Substitutions in an antibody Fv against a DUF4258 domain-containing protein

The target is a DUF4258 domain-containing protein: MELLLSKHALEQARERGVGINEIKETVQKGAKNLQSKEEGKIVSLYRHIKVIFKKLKNKYFVISVMIRREQNGK

The starting Fv, numbered sequentially along each chain: VH: EVQLQQSGAELVKPGSSVKISCKTSGDTFTYNHINWVKQSHGKSLEWIGNIYLKSGFIRYNQKFKGKATLTVDKSSSTAYIQLNSLTSEDSAVYYCARIPPPPPLQDGYYFDYWGQGTTLTVSS VL: DIVMTQSPASLSASVGDTVTITCRASEFMGNSITWYQQKQGGSPQLLVYATNKLGDAVPSRFSGSGSGTQFSLKINRLQPEDFGTYYCQHTYYGDYAFGGGTKLEIK

Folding the sequences together gives this model.
């Protein structure tokens, strides 16, 4: 399954020092919870990383990348 | 050539604050992280935190929250660390170090260039 | 948080020897281990990144290896300029913990 990052997710990954393999691992292995049925958004939590993504046809589209228990943003 | 030039040694009294600078040159500034690392005499390296230069996003090692404040001046390509409420335990060499632009294809994150270090001595 | 345990703390060796320094992580790591060399009076310098990739201009007598929680730096045919202190570091999950260091001294 192909992994695509939104522009927002890519910038979040850069800011946080999170690599593509860590994102893939989080999507694959993380504990999953449905954030929004209507939008098909899935939250995946693995170790210190939180990823929000959608499952599209043959792709996982990553919307957001965060480090768990982040302090107030920025 | 990429260079990280730090401000000079500091001798300060307990309870004061100090601000150490790290000027970068020879590279694109925007997509770098500038990291700060403490090395106490006879002790290992400790990561303090970093700042992503494009957005100003800051991450701290929890141990150093409240002790350290990171800032950046993008116009001068200079990152700063301010250390507050100084004690003798803050006496150390402080390094800045760069993480190069972190594309999604990067094989991990690493500090490829380091400043020369700034010796901070806190004495009564 | 991930703790890096580096061993040995110090090591004496002769020019021409082969030495191995190890790092153990408290949790599973990807390929995110970095090794630095710090010579006396100098700043740390990049040696190996992503477990086994050599930094620019690093001699091929250096090699990194490992997986899971066990990682090693090997130095073949030790040269006089190789003496100093070596640090491992991980950057997995945006955490940048260093090992305690290994001081490599001439015998």
């Amino acid at each position: 399954m192909e992994l695509l990052l939104s522009k927002h997710a890519l910038e979040q990954a850069r800011e946080r020092g999170v690599g593509i393999n860590e994102i893939k691992e989080t999507v694959q292995k993380g504990a999953k919870n449905l954030q929004s049925k209507e939008e098909g958004k899935i939250v995946s939590l693995y170790r210190h990383i939180k990823v929000i993504f959608k499952k599209l046809k043959n792709k996982y589209f990553v919307i957001s990348v965060m480090i768990r228990r982040e302090q107030n943003g920025k | 050539e990429v260079q990280l030039q730090q401000s000079g040694a500091e001798l300060v009294k307990p309870g004061s604050s100090v601000k150490i600078s790290c000027k970068t040159s020879g590279d694109t500034f925007t997509y770098n992280h500038i990291n700060w690392v403490k090395q106490s005499h006879g002790k290992s390296l400790e990561w303090i935190g970093n700042i992503y230069l494009k957005s100003g996003f800051i991450r701290y090692n929890q141990k150093f929250k409240g002790k350290a404040t990171l800032t950046v001046d993008k116009s001068s390509s200079t990152a700063y660390i301010q250390l507050n409420s100084l004690t003798s335990e803050d006496s150390a060499v402080y390094y800045c170090a760069r993480i190069p632009p972190p594309p999604p294809l990067q094989d991990g994150y690493y500090f490829d260039y380091w400043g020369q270090g700034t010796t901070l001595t806190v004495s009564s | 948080d991930i703790v890096m345990t580096q061993s040995p703390a110090s090591l004496s060796a002769s020019v021409g020897d082969t030495v191995t320094i190890t790092c153990r992580a408290s949790e599973f790591m990807g390929n995110s281990i970095t090794w630095y060399q710090q010579k006396q009076g100098g700043s740390p310098q990049l040696l190996v990144y992503a477990t086994n990739k050599l930094g620019d201009a690093v001699p091929s007598r250096f090699s990194g290896s490992g997986s899971g929680t066990q990682f090693s730096l090997k130095i073949n045919r030790l040269q006089p300029e190789d003496f100093g202190t070596y640090y491992c570091q991980h950057t997995y999950y945006g955490d940048y913990a260093f090992g305690g260091g290994t001081k490599l001294e001439i015998k």

Every structure and binding outcome described here comes from computational prediction, and none from measurement.

Compare the heavy p.Phe57Asp variant with the starting design: which binds more tightly? The starting design is predicted to, and remains the running best. In CDR-H2, heavy Phe57 lies against target Glu15 and Arg16, whereas the aspartate cannot be placed reliably. Losing the ring and bringing a negative charge near a glutamate may both hurt.

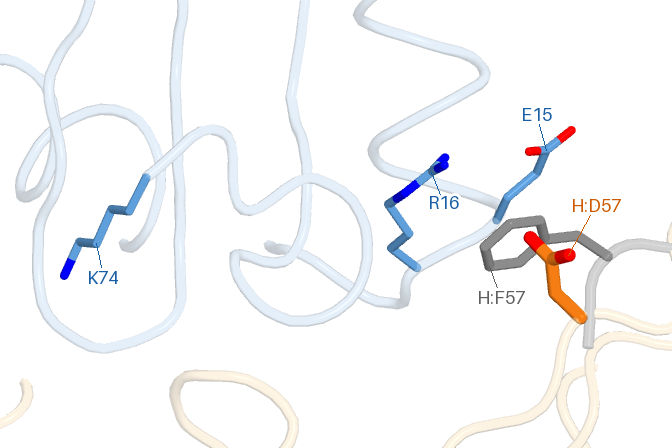
Heavy p.Phe57Asp with target Glu15, Arg16 and Lys74, showing the old side chain in gray, the new in orange and target residues in blue. Throughout, dashed lines are the polar contacts of just the one model drawn; the description keeps to bonds found in a majority of the models.

Does heavy p.Arg59Lys/light p.Gly94Ser make this a better binder? No, it is predicted to be no different. Heavy Lys59 gives up target Ile67 but hydrogen-bonds to the backbone of target Arg16, while light Ser94 bonds to that of target Gly17. CDR-H3 gains contacts and heavy His33 loses one, so the changes may cancel. Neither substitution is kept.

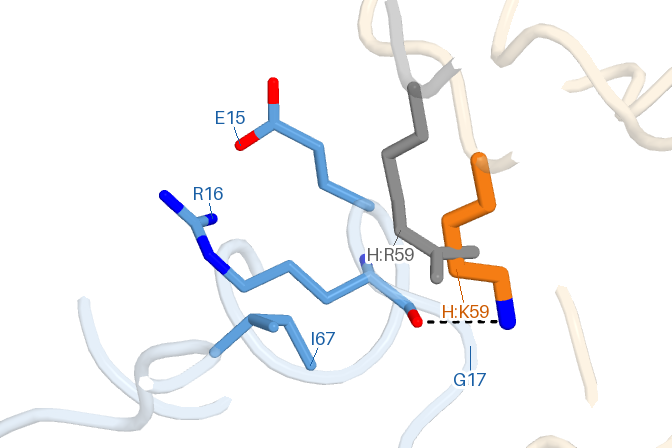
Heavy p.Arg59Lys with target Glu15, Arg16, Gly17 and Ile67.

Will heavy p.Ser55Thr/light p.Tyr93Lys let the binder engage the target more strongly? No, about as strongly in the model, so the running best stands. Heavy Thr55 preserves the hydrogen bond to target Glu15. In CDR-L3, light Lys93 forms a salt bridge with target Glu25, but leaves target Tyr46 and sits near the positive target Arg47, which may offset the attraction.

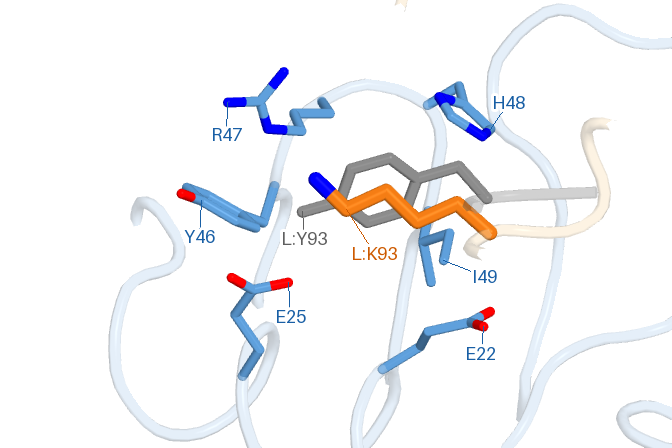
Light p.Tyr93Lys with target Glu22, Glu25 and Tyr46 through Ile49.

Would one anticipate weaker binding from heavy p.Pro101Val? No, better binding is predicted, and this variant becomes the running best. The CDR-H3 proline has no consistent contact with the target, whereas valine rests against target Arg14. Arginine offers a hydrocarbon stem that suits a small nonpolar neighbour, and removing proline may also let the loop settle differently.

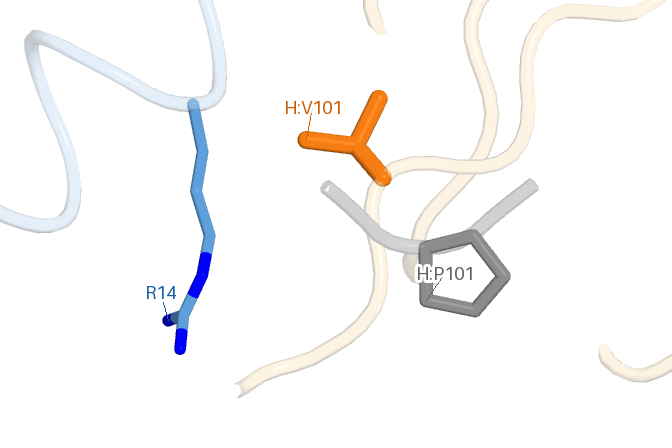
Heavy p.Pro101Val with target Arg14.

True or false: light p.Gly94Thr strengthens binding. False; predicted binding weakens, and glycine stays. Light Gly94 only grazes target Gly17, while threonine leans on target His48, and heavy Arg59 gains a hydrogen bond to the backbone of target Arg16. These added contacts do not explain the loss. Perhaps a branched side chain strains this part of CDR-L3.

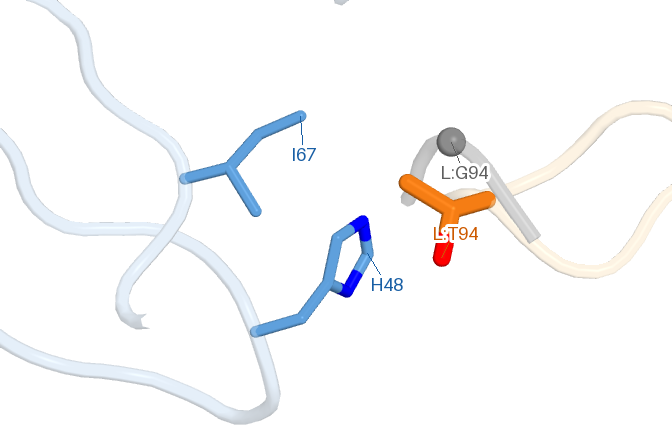
Light p.Gly94Thr with target His48 and Ile67.

Which binds more tightly, the heavy p.Tyr52Gln/light p.Tyr93Trp variant or the running best? The running best, by prediction. Light Trp93 retains the tyrosine's contacts and also reaches target His48. Heavy Gln52, however, loses the hydrogen bond and ring contact with target Glu11, and heavy Ser55, Phe57 and Arg59 lose contacts with target Glu15 or Arg16. Despite gains in CDR-H1, a loosened CDR-H2 is a plausible cause.

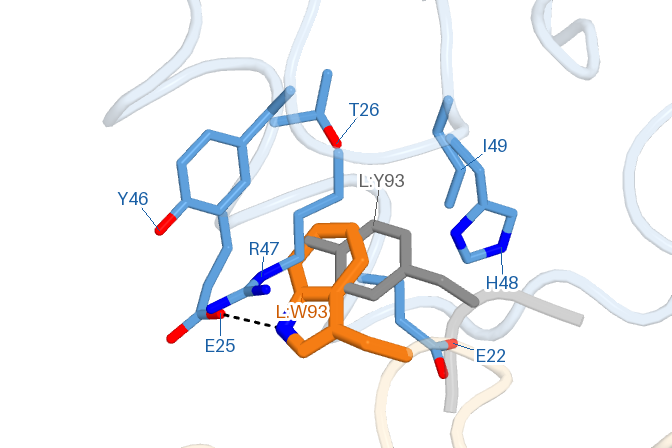
Light p.Tyr93Trp with target Glu22, Glu25 and Tyr46 through Ile49.

Does heavy p.Asp107Glu/light p.Ser32Pro improve the binder? Yes, it is predicted to, and both substitutions carry forward. Heavy Glu107 loses the aspartate's hydrogen bond to target Asn21, which light Pro32 now brushes. Light Gly30 and Asn31 gain hydrogen bonds to that same asparagine, and heavy Arg59 gains one to the backbone of target Arg16. Proline may hold CDR-L1 in a useful shape, though this trial cannot separate the two substitutions.

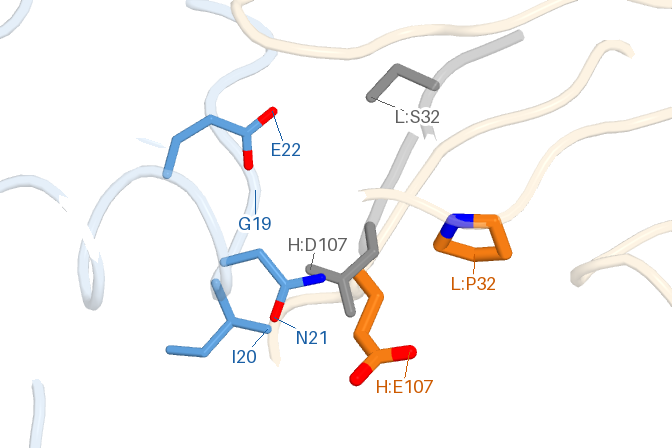
Heavy p.Asp107Glu/light p.Ser32Pro with target Gly19 through Glu22.

Will heavy p.Gln106Lys give a stronger hold on the target? No, the computed hold is about the same, and glutamine stays. A glancing contact with target Ile20 becomes a hydrogen bond between the two backbones. That bond makes no use of lysine's charge, which may be why the new side chain adds little.

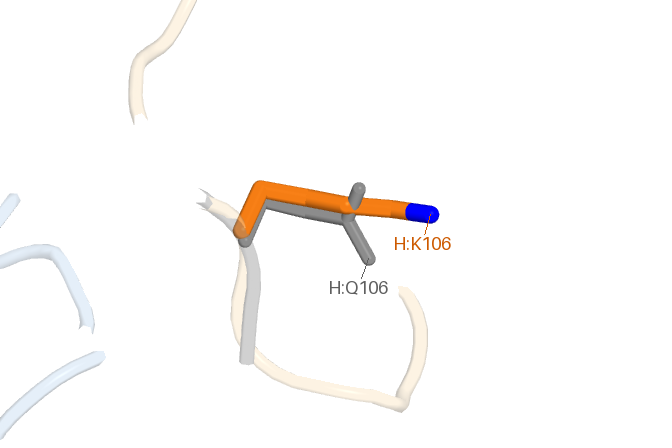
Heavy p.Gln106Lys, with no target residue near enough to be drawn.

Would one expect heavy p.Phe57Tyr/heavy p.Leu105Gly to bind less well than the running best? Yes, far weaker binding is predicted. Heavy Tyr57 still lies against target Glu15 and Arg16. Glycine, however, gives up the leucine's contacts with target Leu10, Ala13, Gly19 and Ile20, and heavy Pro103 parts from target Arg14. Uncovering this largely nonpolar patch seems the likelier cause, although neither substitution is tested alone.

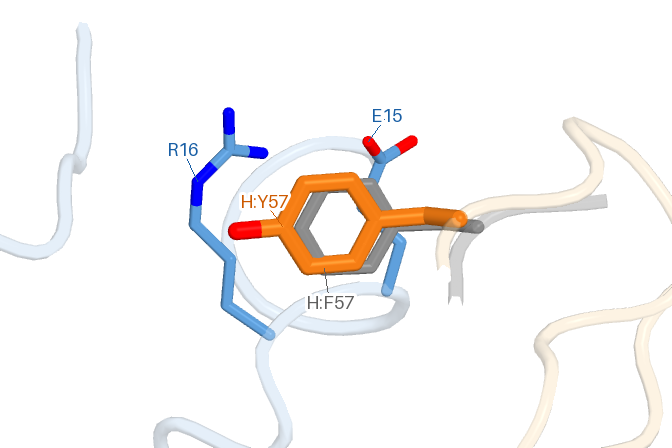
Heavy p.Phe57Tyr with target Glu15 and Arg16.

True or false: heavy p.Tyr109Phe/light p.Tyr93Gln strengthens binding. True; modelled binding improves, and the pair joins the running best. Heavy Phe109 still covers target Gly17 and Val18, without the hydroxyl's bond to the latter's backbone. Light Gln93 lets go of target Glu25 and Tyr46, stays against target Arg47 and Ile49, and hydrogen-bonds to the backbone of target His48. Heavy His33 gains a bond to the backbone of target Glu15, and light Asn31 trades its bond to target Asn21 for contact with target Glu22. These mixed changes offer no single explanation.

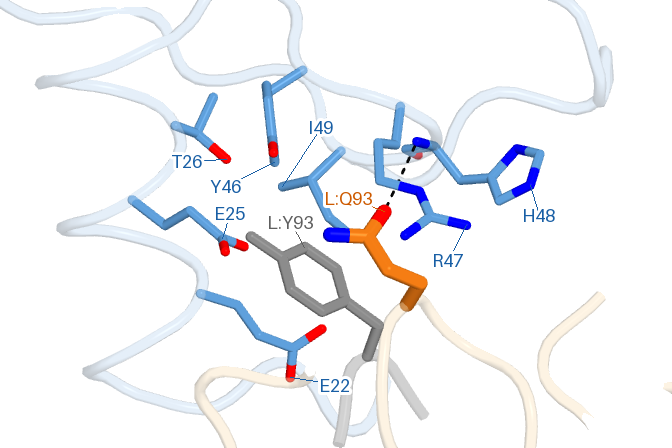
Light p.Tyr93Gln with target Glu22, Glu25 and Tyr46 through Ile49.

Set light p.Gln93Gly/light p.Gly94Thr beside the running best: which binds more tightly? The running best is predicted to. Light Gly93 keeps its backbone bond to target Glu22 but loses target Arg47, His48 and Ile49, and light Thr94 only skims that histidine. New contacts from light Tyr92 and Tyr96 apparently fail to compensate. Threonine has already fared poorly here alone, so both substitutions may contribute.

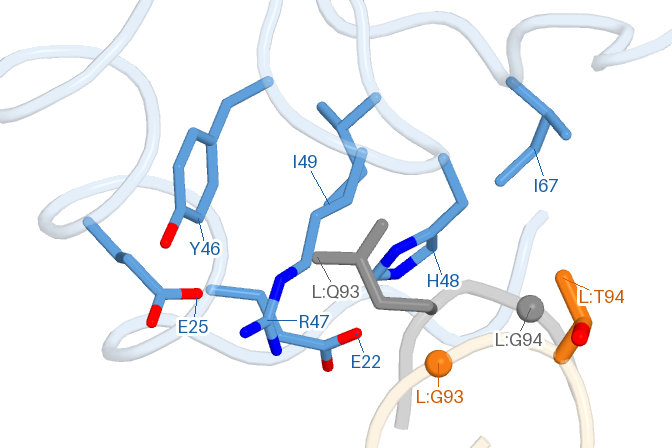
Light p.Gln93Gly/light p.Gly94Thr with target Glu22, Arg47, His48, Ile49 and Ile67.

Does light p.Tyr92His/light p.Gln93Ser make a better binder? No, a worse one by prediction. Light His92 stays against target Glu22 but loses the tyrosine's contact and hydrogen bond with target Glu25. Light Ser93 hydrogen-bonds to target Glu22 and His48, yet no longer meets target Arg47 or Ile49. The shorter side chains probably cover too little of this surface.

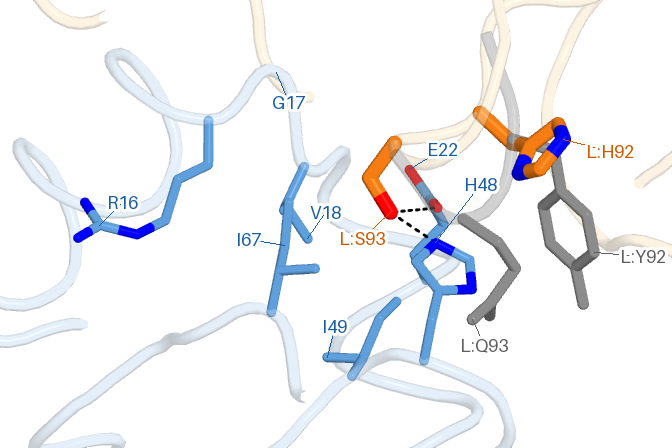
Light p.Tyr92His/light p.Gln93Ser with target residues including Glu22, His48 and Ile49.

Will heavy p.Pro103Gly let the binder engage more strongly? No, predicted strength is about the same, and proline stays. The ring's contact with target Arg14 gives way to a hydrogen bond from the glycine backbone, and heavy Val101 settles against that arginine, while heavy Tyr52 loses its packing with target Glu11. The exchange appears roughly even.

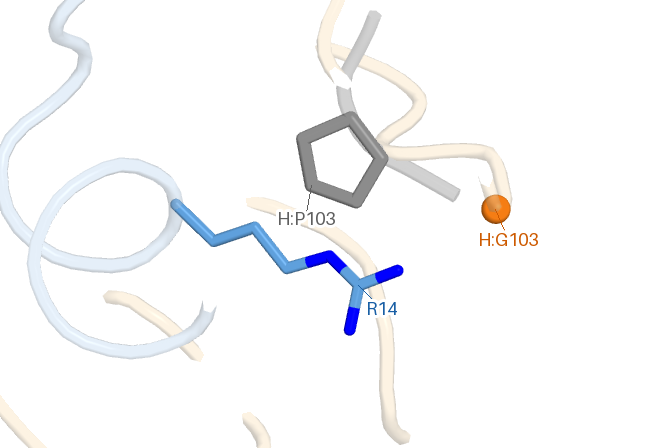
Heavy p.Pro103Gly with target Arg14, the old binder laid onto the new pose.

Would one anticipate poorer binding from heavy p.Gln106Gly/light p.Gln93Gly? Yes, weaker binding is predicted. Heavy Gly106 scarcely reaches target Ile20, where the glutamine rests, and light Gly93 again loses target Arg47 through Ile49. Heavy His33, heavy Tyr52 and light Tyr92 also shed contacts, suggesting that removing both side chains loosens the wider interface.

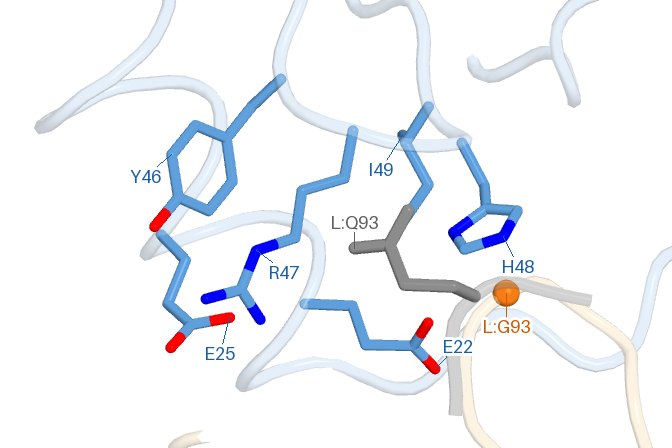
Light p.Gln93Gly with target Glu22, Glu25 and Tyr46 through Ile49.

True or false: heavy p.Ile99Met/light p.Gln93Gly strengthens binding. False; computed binding is essentially unchanged, and neither is kept. Heavy Met99 just reaches target Gly17, where isoleucine makes no lasting contact. Light Gly93 loses target Arg47 and Ile49, and its backbone bond moves from target Glu22 to His48. Amid other gains and losses, heavy Val101 picks up contacts with target Arg14, which may help offset the missing glutamine.

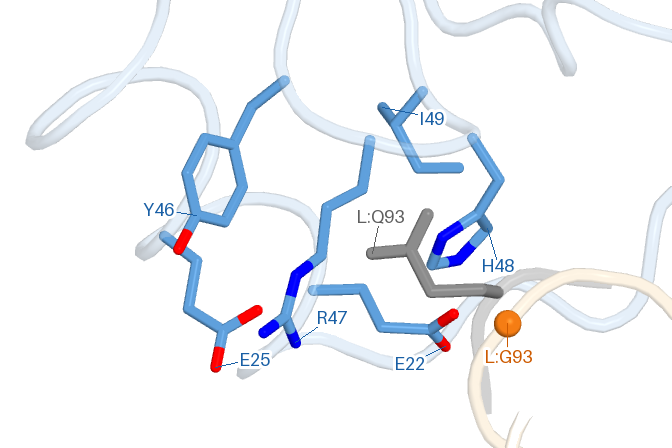
Light p.Gln93Gly beside target Tyr46 through Ile49, Glu22 and Glu25.

Compare light p.Asn52Ser/light p.Gln93Gly with the running best: which binds more tightly? The prediction favors the running best. Neither asparagine nor serine at light position 52 holds steady contact with the target. Light Gly93 retains only its backbone bond to target Glu22, and heavy His33 loses its bond to the backbone of target Glu15. The missing glutamine is the more plausible cause.

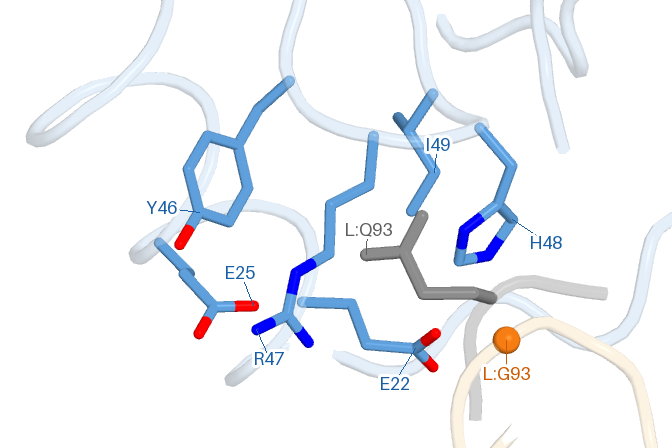
Light p.Gln93Gly among target Glu22, Glu25 and Tyr46 through Ile49.

The best design overall carries heavy p.Pro101Val/p.Asp107Glu/p.Tyr109Phe and light p.Ser32Pro/p.Tyr93Gln. It is predicted to bind far better than the start, with moderate confidence in its modelled interface.

Its sequence: VH: EVQLQQSGAELVKPGSSVKISCKTSGDTFTYNHINWVKQSHGKSLEWIGNIYLKSGFIRYNQKFKGKATLTVDKSSSTAYIQLNSLTSEDSAVYYCARIPVPPPLQEGFYFDYWGQGTTLTVSS VL: DIVMTQSPASLSASVGDTVTITCRASEFMGNPITWYQQKQGGSPQLLVYATNKLGDAVPSRFSGSGSGTQFSLKINRLQPEDFGTYYCQHTYQGDYAFGGGTKLEIK

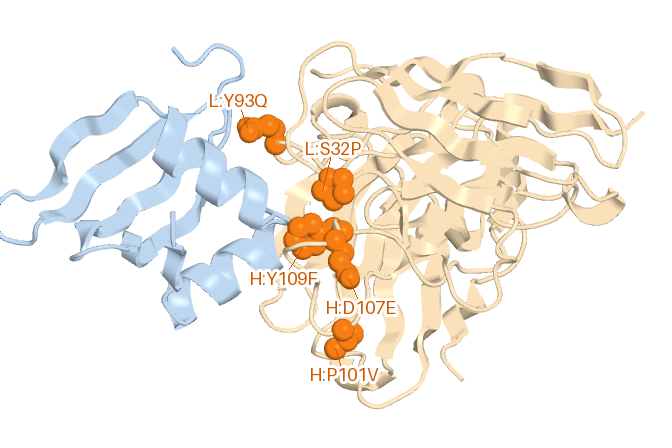
The final complex, target in pale blue and binder in pale orange, with side chains that differ from the start as orange spheres.

What, then, does this target want? Along target Glu11 to Arg16, the predictions favor aromatic rings at heavy 52 and 57, a positive charge at heavy 54 for target Glu11, and hydrogen-bonding side chains at heavy 33, 55 and 59. In CDR-H3 they favor nonpolar cover: heavy Leu105 over target Leu10 and Ala13, and a ring at heavy 109, apparently needing no hydroxyl, over target Gly17 and Val18. Heavy Val101 is the only gain shown in isolation, although its contact with target Arg14 does not persist in the final model.

On the light chain, they favor Glu27 opposite target Arg47, Tyr92 reaching target Glu25, and Gln93 against target Arg47 through Ile49. Light Gln93 is favored in company with heavy Phe109, and light Pro32 with heavy Glu107. The predictions argue against aspartate at heavy 57 and threonine at light 94. On the evidence of paired substitutions, they also mostly disfavor trimming side chains that cover the target, at heavy 52 and 106, light 92 and 93, and above all heavy 105.